# Reviewing a minibinder against protein-L-isoaspartate O-methyltransferase

The starting design is a 70-residue helical minibinder placed against a bacterial protein-L-isoaspartate O-methyltransferase. All structures and binding effects here come from computer prediction, not laboratory measurement.

Target: MLLLALAGLFFSGGGPAPGRDENTVFARRRQAMVAGQLASRDIRDKRVLEAMGRVPRHLFIPPESRELAYEDFPLPIEEGQTISQPYIVALMTQCLELRGGERILEIGTGSGYQAAVLSVLAAKVYTIEYHASLAGTAAARLAELGYANVEVRSGDGFFGWPEAAPFDGIIVTCAARRLPKPLFDQLTEGGRLVIPLGRAADVQRLVRVRKVKEKPVEEEITLVRFVPMLGADKNKR

Starting design: MKRKLSARELVDKAVKYFETYDEDEEEFLKEFLRENFGKDVDDVTPFQIALVIVLYQFFKFRKNGIPFVI

The binder's first helix meets the target's Ser65, Glu67, Leu68, Glu71 and Phe73. Its third helix crosses the target's Phe73, Pro74 and Pro76, and its C-terminal tail reaches Thr82, Gln85 and Arg225. Each design below modifies the best so far, called the parent. Changed residues belong to the binder, and the partners they touch belong to the target.

## Phe58→Tyr + Phe61→Val + Arg62→Glu + Pro67→Ile

In the third helix, Phe58 packs against the target's Asp72, Phe73, Pro74 and Gln85, Phe61 touches Val203, and Arg62 pairs with Asp72. Pro67, in the tail, only grazes the surface.

The design ranks lower. Tyr58 hydrogen-bonds to the Asp72 backbone but leaves Gln85, Val61 shifts to Arg225, and Ile67 adds little. Glu62 forfeits the salt bridge, plausibly part of the cost.

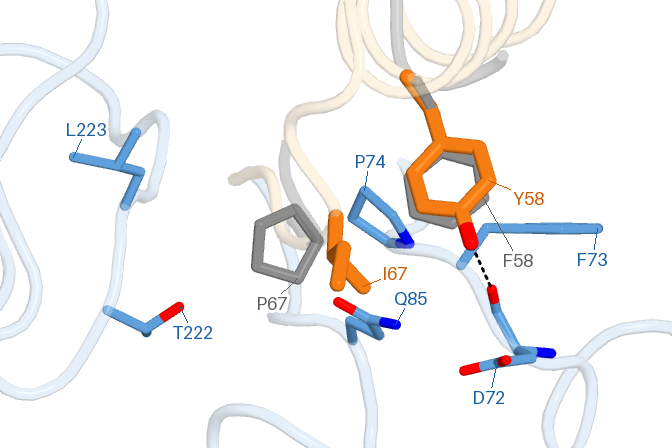
Phe58→Tyr and Pro67→Ile near the target's Phe73, Pro74, Gln85 and Leu223, with old side chains gray, new ones orange and target residues blue. Here and below, any dashes link polar atoms that lie close in one sampled model; some don't hold up in repeat predictions, and the text doesn't count them.

## Arg8→Gly + Phe58→Met + Pro67→Lys + Val69→Lys

Arg8, in the first helix, forms a salt bridge with the target's Glu71. Phe58 covers Phe73 and Pro74, Pro67 skims Leu223, and Val69 rests on Arg225.

Predicted binding is far worse, and no reliable placement emerges. Losing a salt bridge and an aromatic ring while adding positive charge near Arg225 could all contribute.

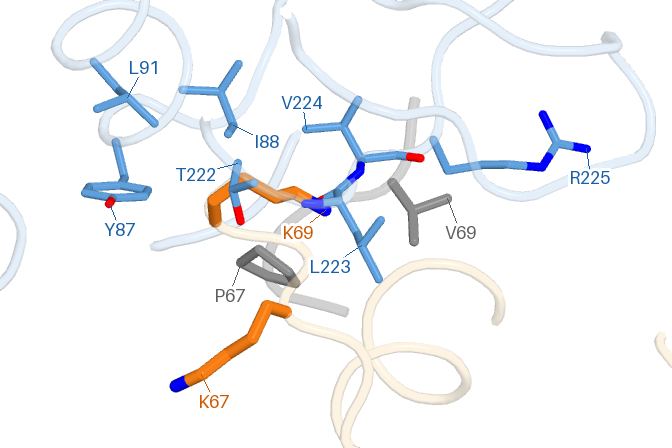
Val69→Lys and Pro67→Lys, overlaid on the parent's pose, near the target's Tyr87, Ile88 and Arg225.

## Val11→Ala + Val54→Thr + Ile70→Gly

First-helix Val11 touches the target's Leu68 and Phe73, and third-helix Val54 lies on Pro74 and Pro76. Terminal Ile70 packs against Thr82 and makes backbone hydrogen bonds to it and Arg225.

This design ranks higher and becomes the parent. Ala11 keeps Leu68, Thr54 adds Leu75, and Gly70 retains the hydrogen bonds without a side chain. Less bulk may let the tail settle, though no change is tested alone.

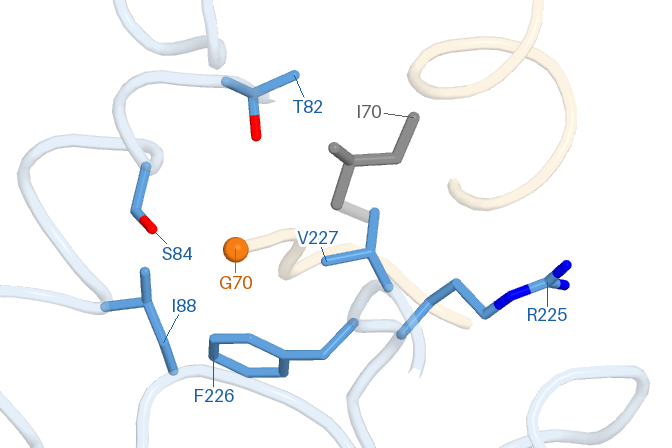
Ile70→Gly beside the target's Thr82, Ser84, Arg225 and Phe226.

## Phe47→Leu + Phe58→Trp + Ile66→Leu

Early in the third helix, Phe47 spans the target's Pro62, Glu64, Ser65 and Pro76. Phe58 contacts Phe73, Pro74 and Gln85, and tail residue Ile66 touches Val203 and Val224.

The result is a poorer predicted binder. Leu47 keeps only Pro62 and Glu64, and Leu66 trades Val224 for Leu223. Trp58 loses Gln85, suggesting that the larger ring fits less well.

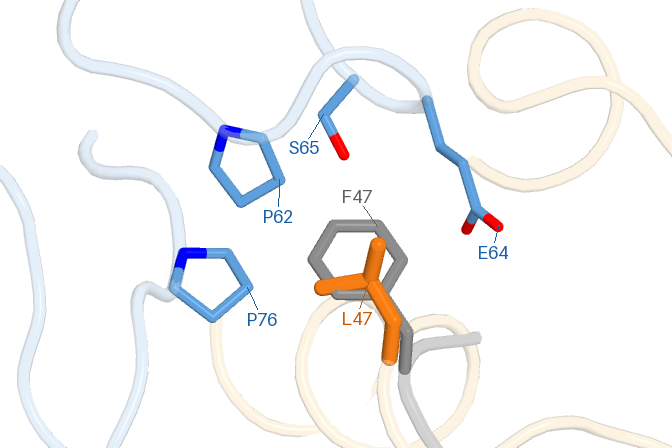
Phe47→Leu with the target's Pro62, Glu64, Ser65 and Pro76.

## Ala7→Leu + Phe68→Met + Gly70→Thr

First-helix Ala7 sits against the target's Ser65 and Leu68. In the parent's tail, Phe68 packs on Tyr87, and Gly70 hydrogen-bonds to Thr82 and Arg225.

The combination is computed to be strongly unfavorable. Leu7 trades Leu68 for Glu64, and Met68 gains hydrophobic neighbors. However, Thr70 loses the Thr82 bond and the binder's Val69 releases Gln85, so disrupted backbone pairing may outweigh the added packing.

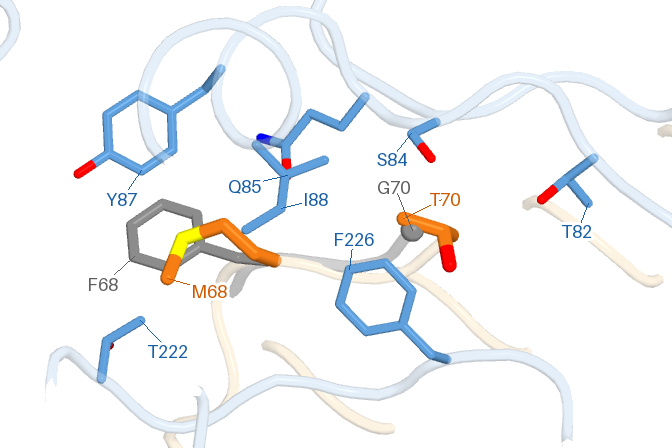
Phe68→Met and Gly70→Thr among the target's Thr82, Gln85, Tyr87 and Phe226.

## Lys4→Asn + Thr54→Val + Val69→Ala

Lys4, near the N-terminus, has no stable partner. Thr54 lies along the target's Pro74, Leu75 and Pro76, while Val69 touches Pro74 and hydrogen-bonds to Gln85.

The design ranks much lower. Asn4 stays free, Val54 loses Leu75, and Ala69 moves toward Ile88 and Phe226 as the binder's Phe68 leaves Tyr87. The reversal at 54 and the rearranged tail are both possible causes.

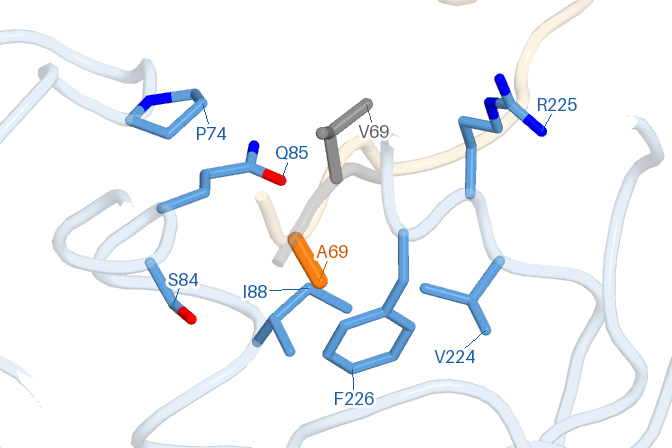
Val69→Ala near the target's Pro74, Gln85, Ile88 and Phe226.

## Phe61→Asp + Phe68→Tyr + Val69→Ala

Phe61 now leans on the target's Arg225, Phe68 on Tyr87, and Val69 on Pro74.

This design is predicted to bind better and takes over as parent. Asp61 forms a salt bridge with Arg225, and Tyr68 extends its packing to Ile88 and Thr222. Both are plausible gains. Ala69 preserves the Pro74 contact and Gln85 bonds, so alanine alone need not displace the tail.

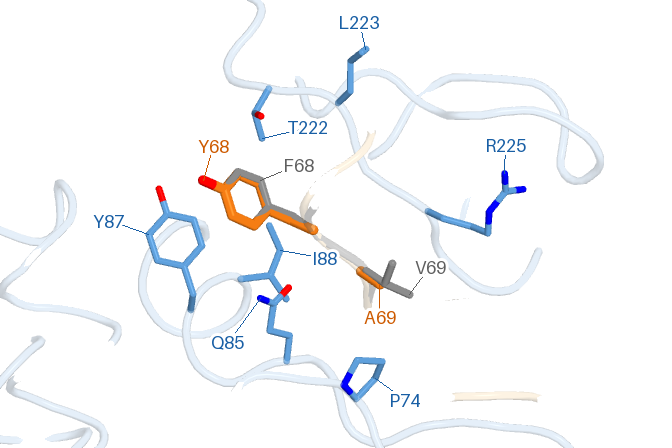
Phe68→Tyr and Val69→Ala with the target's Pro74, Gln85, Tyr87, Ile88 and Thr222.

## Phe47→Ile + Leu51→Tyr + Gly70→Asn

Phe47 covers the target's Pro62 and Pro76, and Leu51, a helical turn away, bridges Leu68 and Pro76. Gly70 attaches through its backbone.

Together the changes are computed to be unfavorable. Ile47 disengages, although Tyr51 adds Leu75 and Asn70 bonds to the Thr173 and Val227 backbones. Burying that polar amide may cost more than its bonds return.

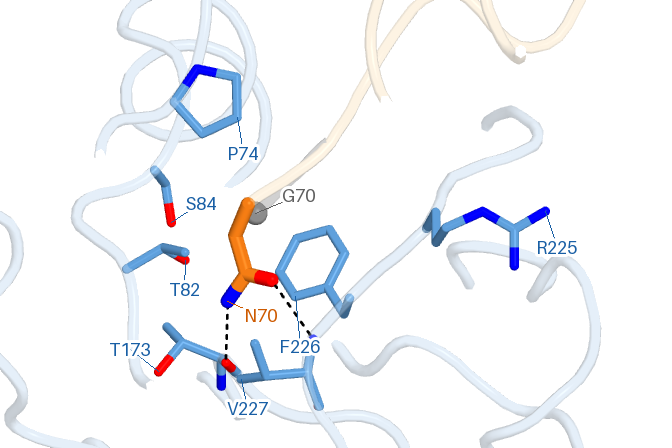
Gly70→Asn among the target's Thr82, Thr173, Phe226 and Val227.

## Leu51→Phe + Leu55→Ile + Pro67→Leu

Leu51 rests on the target's Leu68 and Pro76, and third-helix Leu55 on Phe73. Pro67 brushes Gln85 and Leu223.

The design ranks lower. Phe51 adds Leu75, Ile55 keeps Phe73, and Leu67 reaches Tyr87 and Ile88. Meanwhile, the binder's Arg8 and Ala11 lose contacts, perhaps because a ring at 51 crowds the first helix.

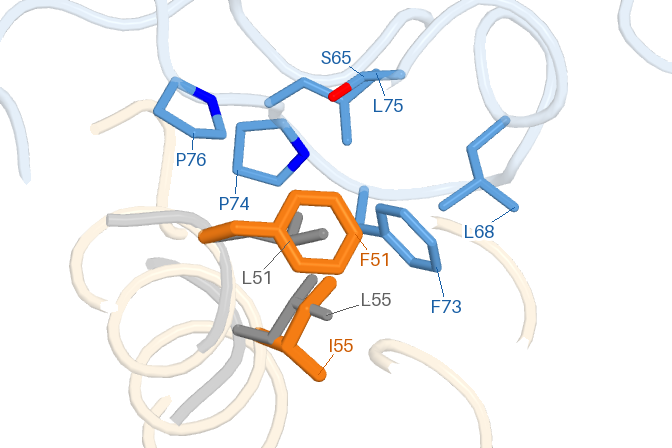
Leu51→Phe and Leu55→Ile over the target's Leu68, Phe73, Leu75 and Pro76.

## Ala50→Trp + Leu55→Phe + Arg62→Tyr + Ile66→Phe

Third-helix Ala50 touches the target's Pro76, and Leu55 touches Phe73. Arg62 only grazes Asp72 in this parent, while Ile66 meets Val203, Leu223 and Val224.

This is a much poorer predicted binder. Trp50 adds Gly80, Phe55 and Tyr62 reach the target's N-terminal segment, and Phe66 loses Val224. The binder's Leu51 and Phe59 lose Leu68 and Phe73, respectively, suggesting that the rings disturb a close fit.

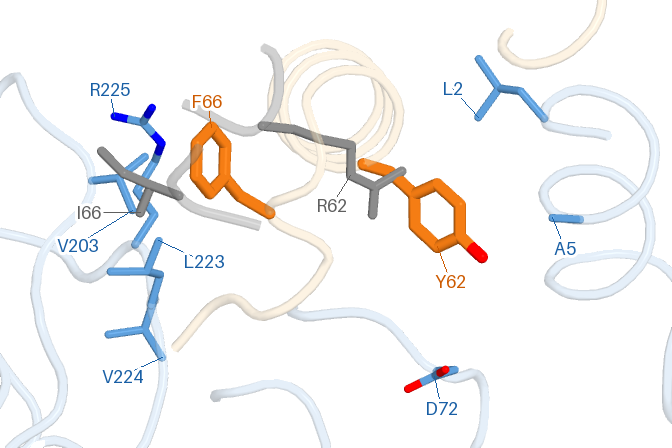
Ile66→Phe and Arg62→Tyr near the target's Leu2, Asp72, Val203 and Leu223.

## Ala50→Lys + Gln57→Lys + Asp61→Leu

Ala50 sits on the target's Pro76. Gln57 and Asp61, a turn apart, both contact Arg225, the latter through a salt bridge.

The design is predicted to bind worse. Lys50 keeps Pro76, but Lys57 disengages, Leu61 packs without pairing charges, and the binder's Tyr68 loses its packing. A more positive helix face probably suits Arg225 poorly.

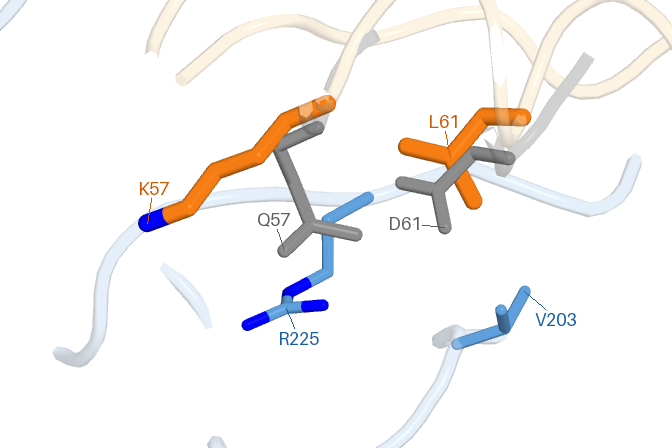
Asp61→Leu and Gln57→Lys beside the target's Val203 and Arg225.

## Phe47→Thr + Ala50→Glu + Asp61→Gly + Gly70→Phe

Phe47 and Ala50 share the target's Pro76, while Asp61 and the Gly70 backbone both hold Arg225.

This design also ranks lower. Thr47 retains only Glu64, Glu50 stays on Pro76, and Gly61 touches nothing steadily. Phe70 gains packing but loses the backbone pairing with Arg225. Weakening both links to that arginine is a likely cost.

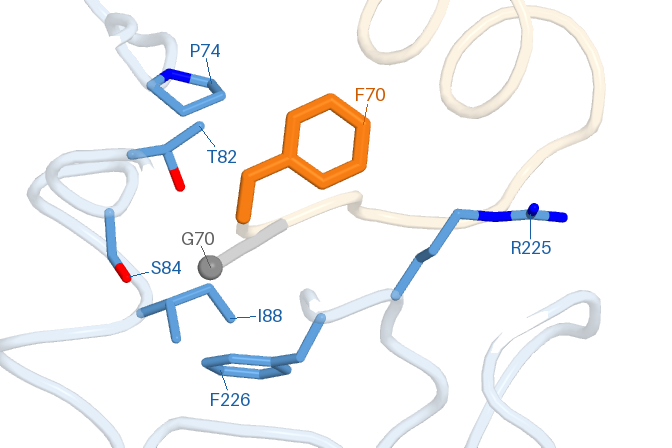
Gly70→Phe among the target's Pro74, Thr82, Ser84 and Arg225.

## Phe47→Ala + Phe58→Tyr + Tyr68→Glu + Ala69→Val

Phe47 spans the target's Pro62 and Pro76, Phe58 reaches Gln85, Tyr68 packs against Tyr87, Ile88 and Thr222, and Ala69 touches Pro74.

The outcome is a poorer predicted binder. Ala47 nearly disengages, Tyr58 again leaves Gln85, and Val69 matches the old contacts. Glu68 gains a salt bridge with Arg41, but its charge may sit badly beside Tyr87 and Ile88.

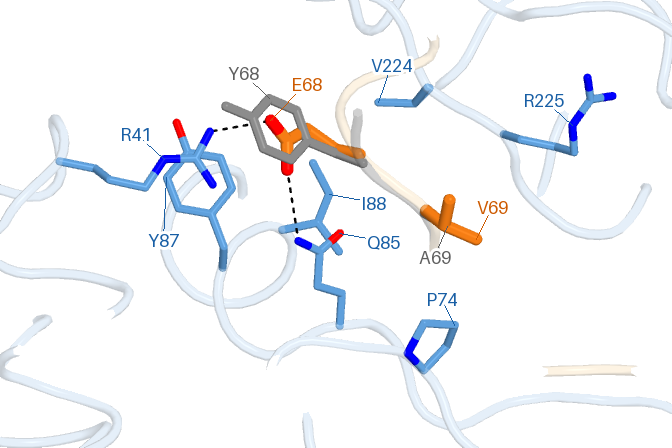
Tyr68→Glu and Ala69→Val near the target's Arg41, Gln85, Tyr87 and Ile88.

## Leu51→Val + Thr54→Ala + Leu55→Asp + Phe58→Leu

These third-helix residues together cover the target's Leu68 and the stretch from Phe73 to Pro76.

The design ranks far lower, and the prediction cannot place it with confidence. Shrinking this face and putting a carboxylate beside Phe73 probably undermines the hydrophobic center of the interface.

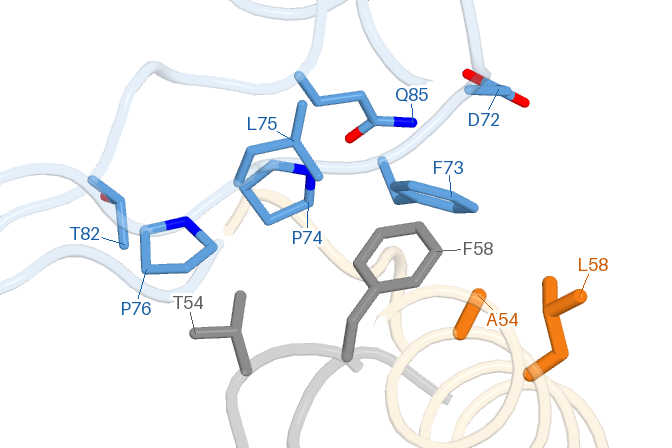
Phe58→Leu and Thr54→Ala, overlaid on the parent's pose, with the target's Phe73, Pro74 and Pro76.

## Ala11→Ile + Phe47→Ala + Ile66→Thr

Ala11 touches the target's Leu68, Phe47 covers Pro62, Glu64, Ser65 and Pro76, and Ile66 meets Val203, Leu223 and Val224.

Predicted binding is essentially unchanged, and the parent stays. Ile11 and Ala47 make only glancing contact, while Thr66, branched like isoleucine, keeps the same partners. The ring at 47 appears dispensable despite its broad footprint.

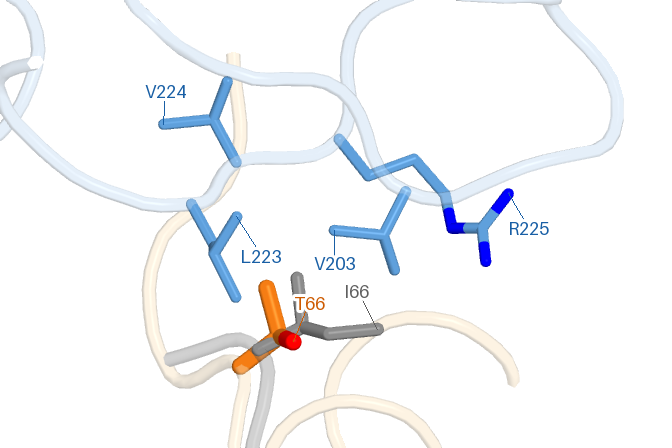
Ile66→Thr against the target's Val203, Leu223 and Val224.

## Ser6→Arg + Pro67→Tyr + Gly70→Tyr

Ser6, just before the first helix, grazes the target's Glu67. Pro67 skims Gln85 and Leu223, and Gly70 bonds to Thr82 and Arg225.

The design is predicted to bind far worse. Arg6 pairs with Glu67 and Tyr67 engages Leu223, but Tyr70 loses the terminal hydrogen bonds and the binder's Tyr68 leaves Tyr87 and Ile88. The tail apparently cannot seat this much bulk.

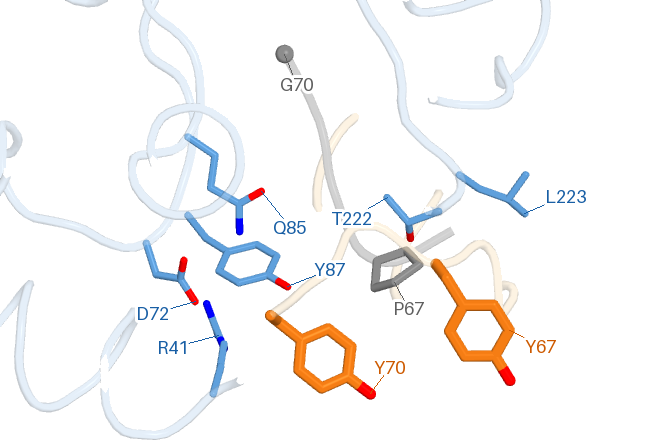
Gly70→Tyr and Pro67→Tyr, with the parent overlaid on the new pose, near the target's Gln85, Tyr87 and Leu223.

## Phe18→Ala + Glu23→Leu + Phe47→Leu + Pro67→Ile

Phe18, in the first helix, and Glu23, in the following loop, have no stable target partners. Phe47 spans the target's Pro62 and Pro76, and Pro67 barely reaches Leu223.

This design ranks higher and is kept. Ala18 and Leu23 stay off the interface, so contacts cannot explain any effect of theirs, and Leu47 holds Pro62 and Glu64. Ile67 takes over Val203 and Leu223 from the binder's Ile66 and also touches Val224, while the binder's Tyr68 gains a backbone bond to Leu223. This seating may explain the gain, but Ile67 and Leu47 each appeared earlier in lower-ranked designs, so context seems to matter.

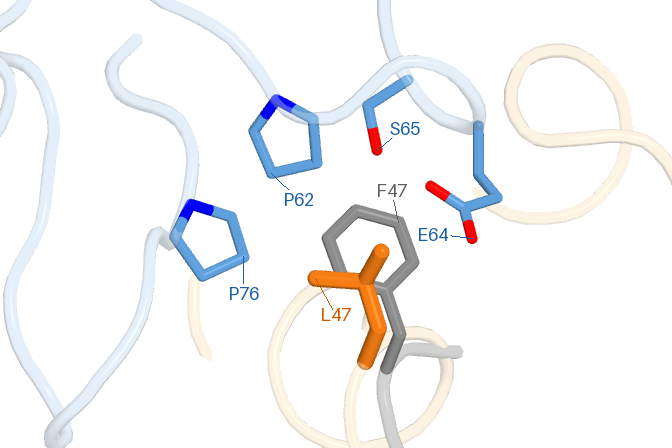
Phe47→Leu beside the target's Pro62, Glu64, Ser65 and Pro76.

## The resulting design and the target's preferences

The last design is the best overall, ranking far above the start with a confidently predicted interface. It carries Val11→Ala + Phe18→Ala + Glu23→Leu + Phe47→Leu + Val54→Thr + Phe61→Asp + Pro67→Ile + Phe68→Tyr + Val69→Ala + Ile70→Gly.

Final design: MKRKLSARELADKAVKYAETYDLDEEEFLKEFLRENFGKDVDDVTPLQIALVITLYQFFKDRKNGIIYAG

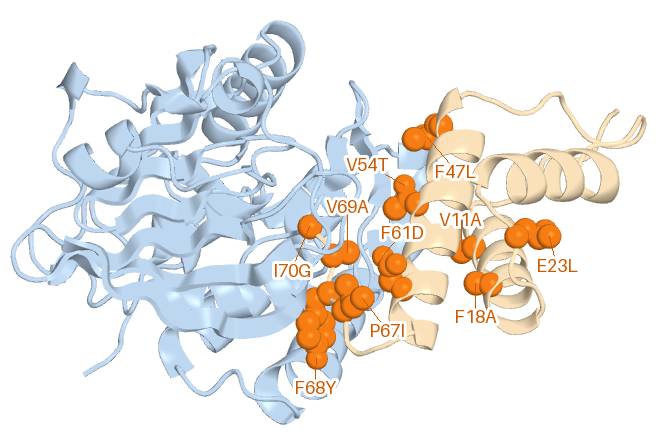
The final complex, with the target pale blue, the binder pale orange and side chains differing from the start as orange spheres.

The predictions favor a closely fitted, mostly hydrophobic helix face over the target's Leu68 and Phe73 through Pro76, supplied by the binder's Ala50, Leu51, Thr54, Leu55 and Phe58. Around it, they favor complementary charges: binder Arg8 for Glu71, Arg62 for Asp72 and Asp61 for Arg225. Binder position 47 appears more forgiving.

In the tail, the predictions favor a branched hydrophobic residue at 67 against the target's Val203, Leu223 and Val224, and tyrosine at 68 against Tyr87 and Ile88. Small residues at 69 and 70 suit the backbone bonds to Gln85, Thr82 and Arg225.

Since changes always come in groups, individual preferences remain inferences. The predictions argue against replacing the binder's Phe58 or Gly70, adding bulk at 50, 51 or 55, and placing positive charge near the target's Arg225.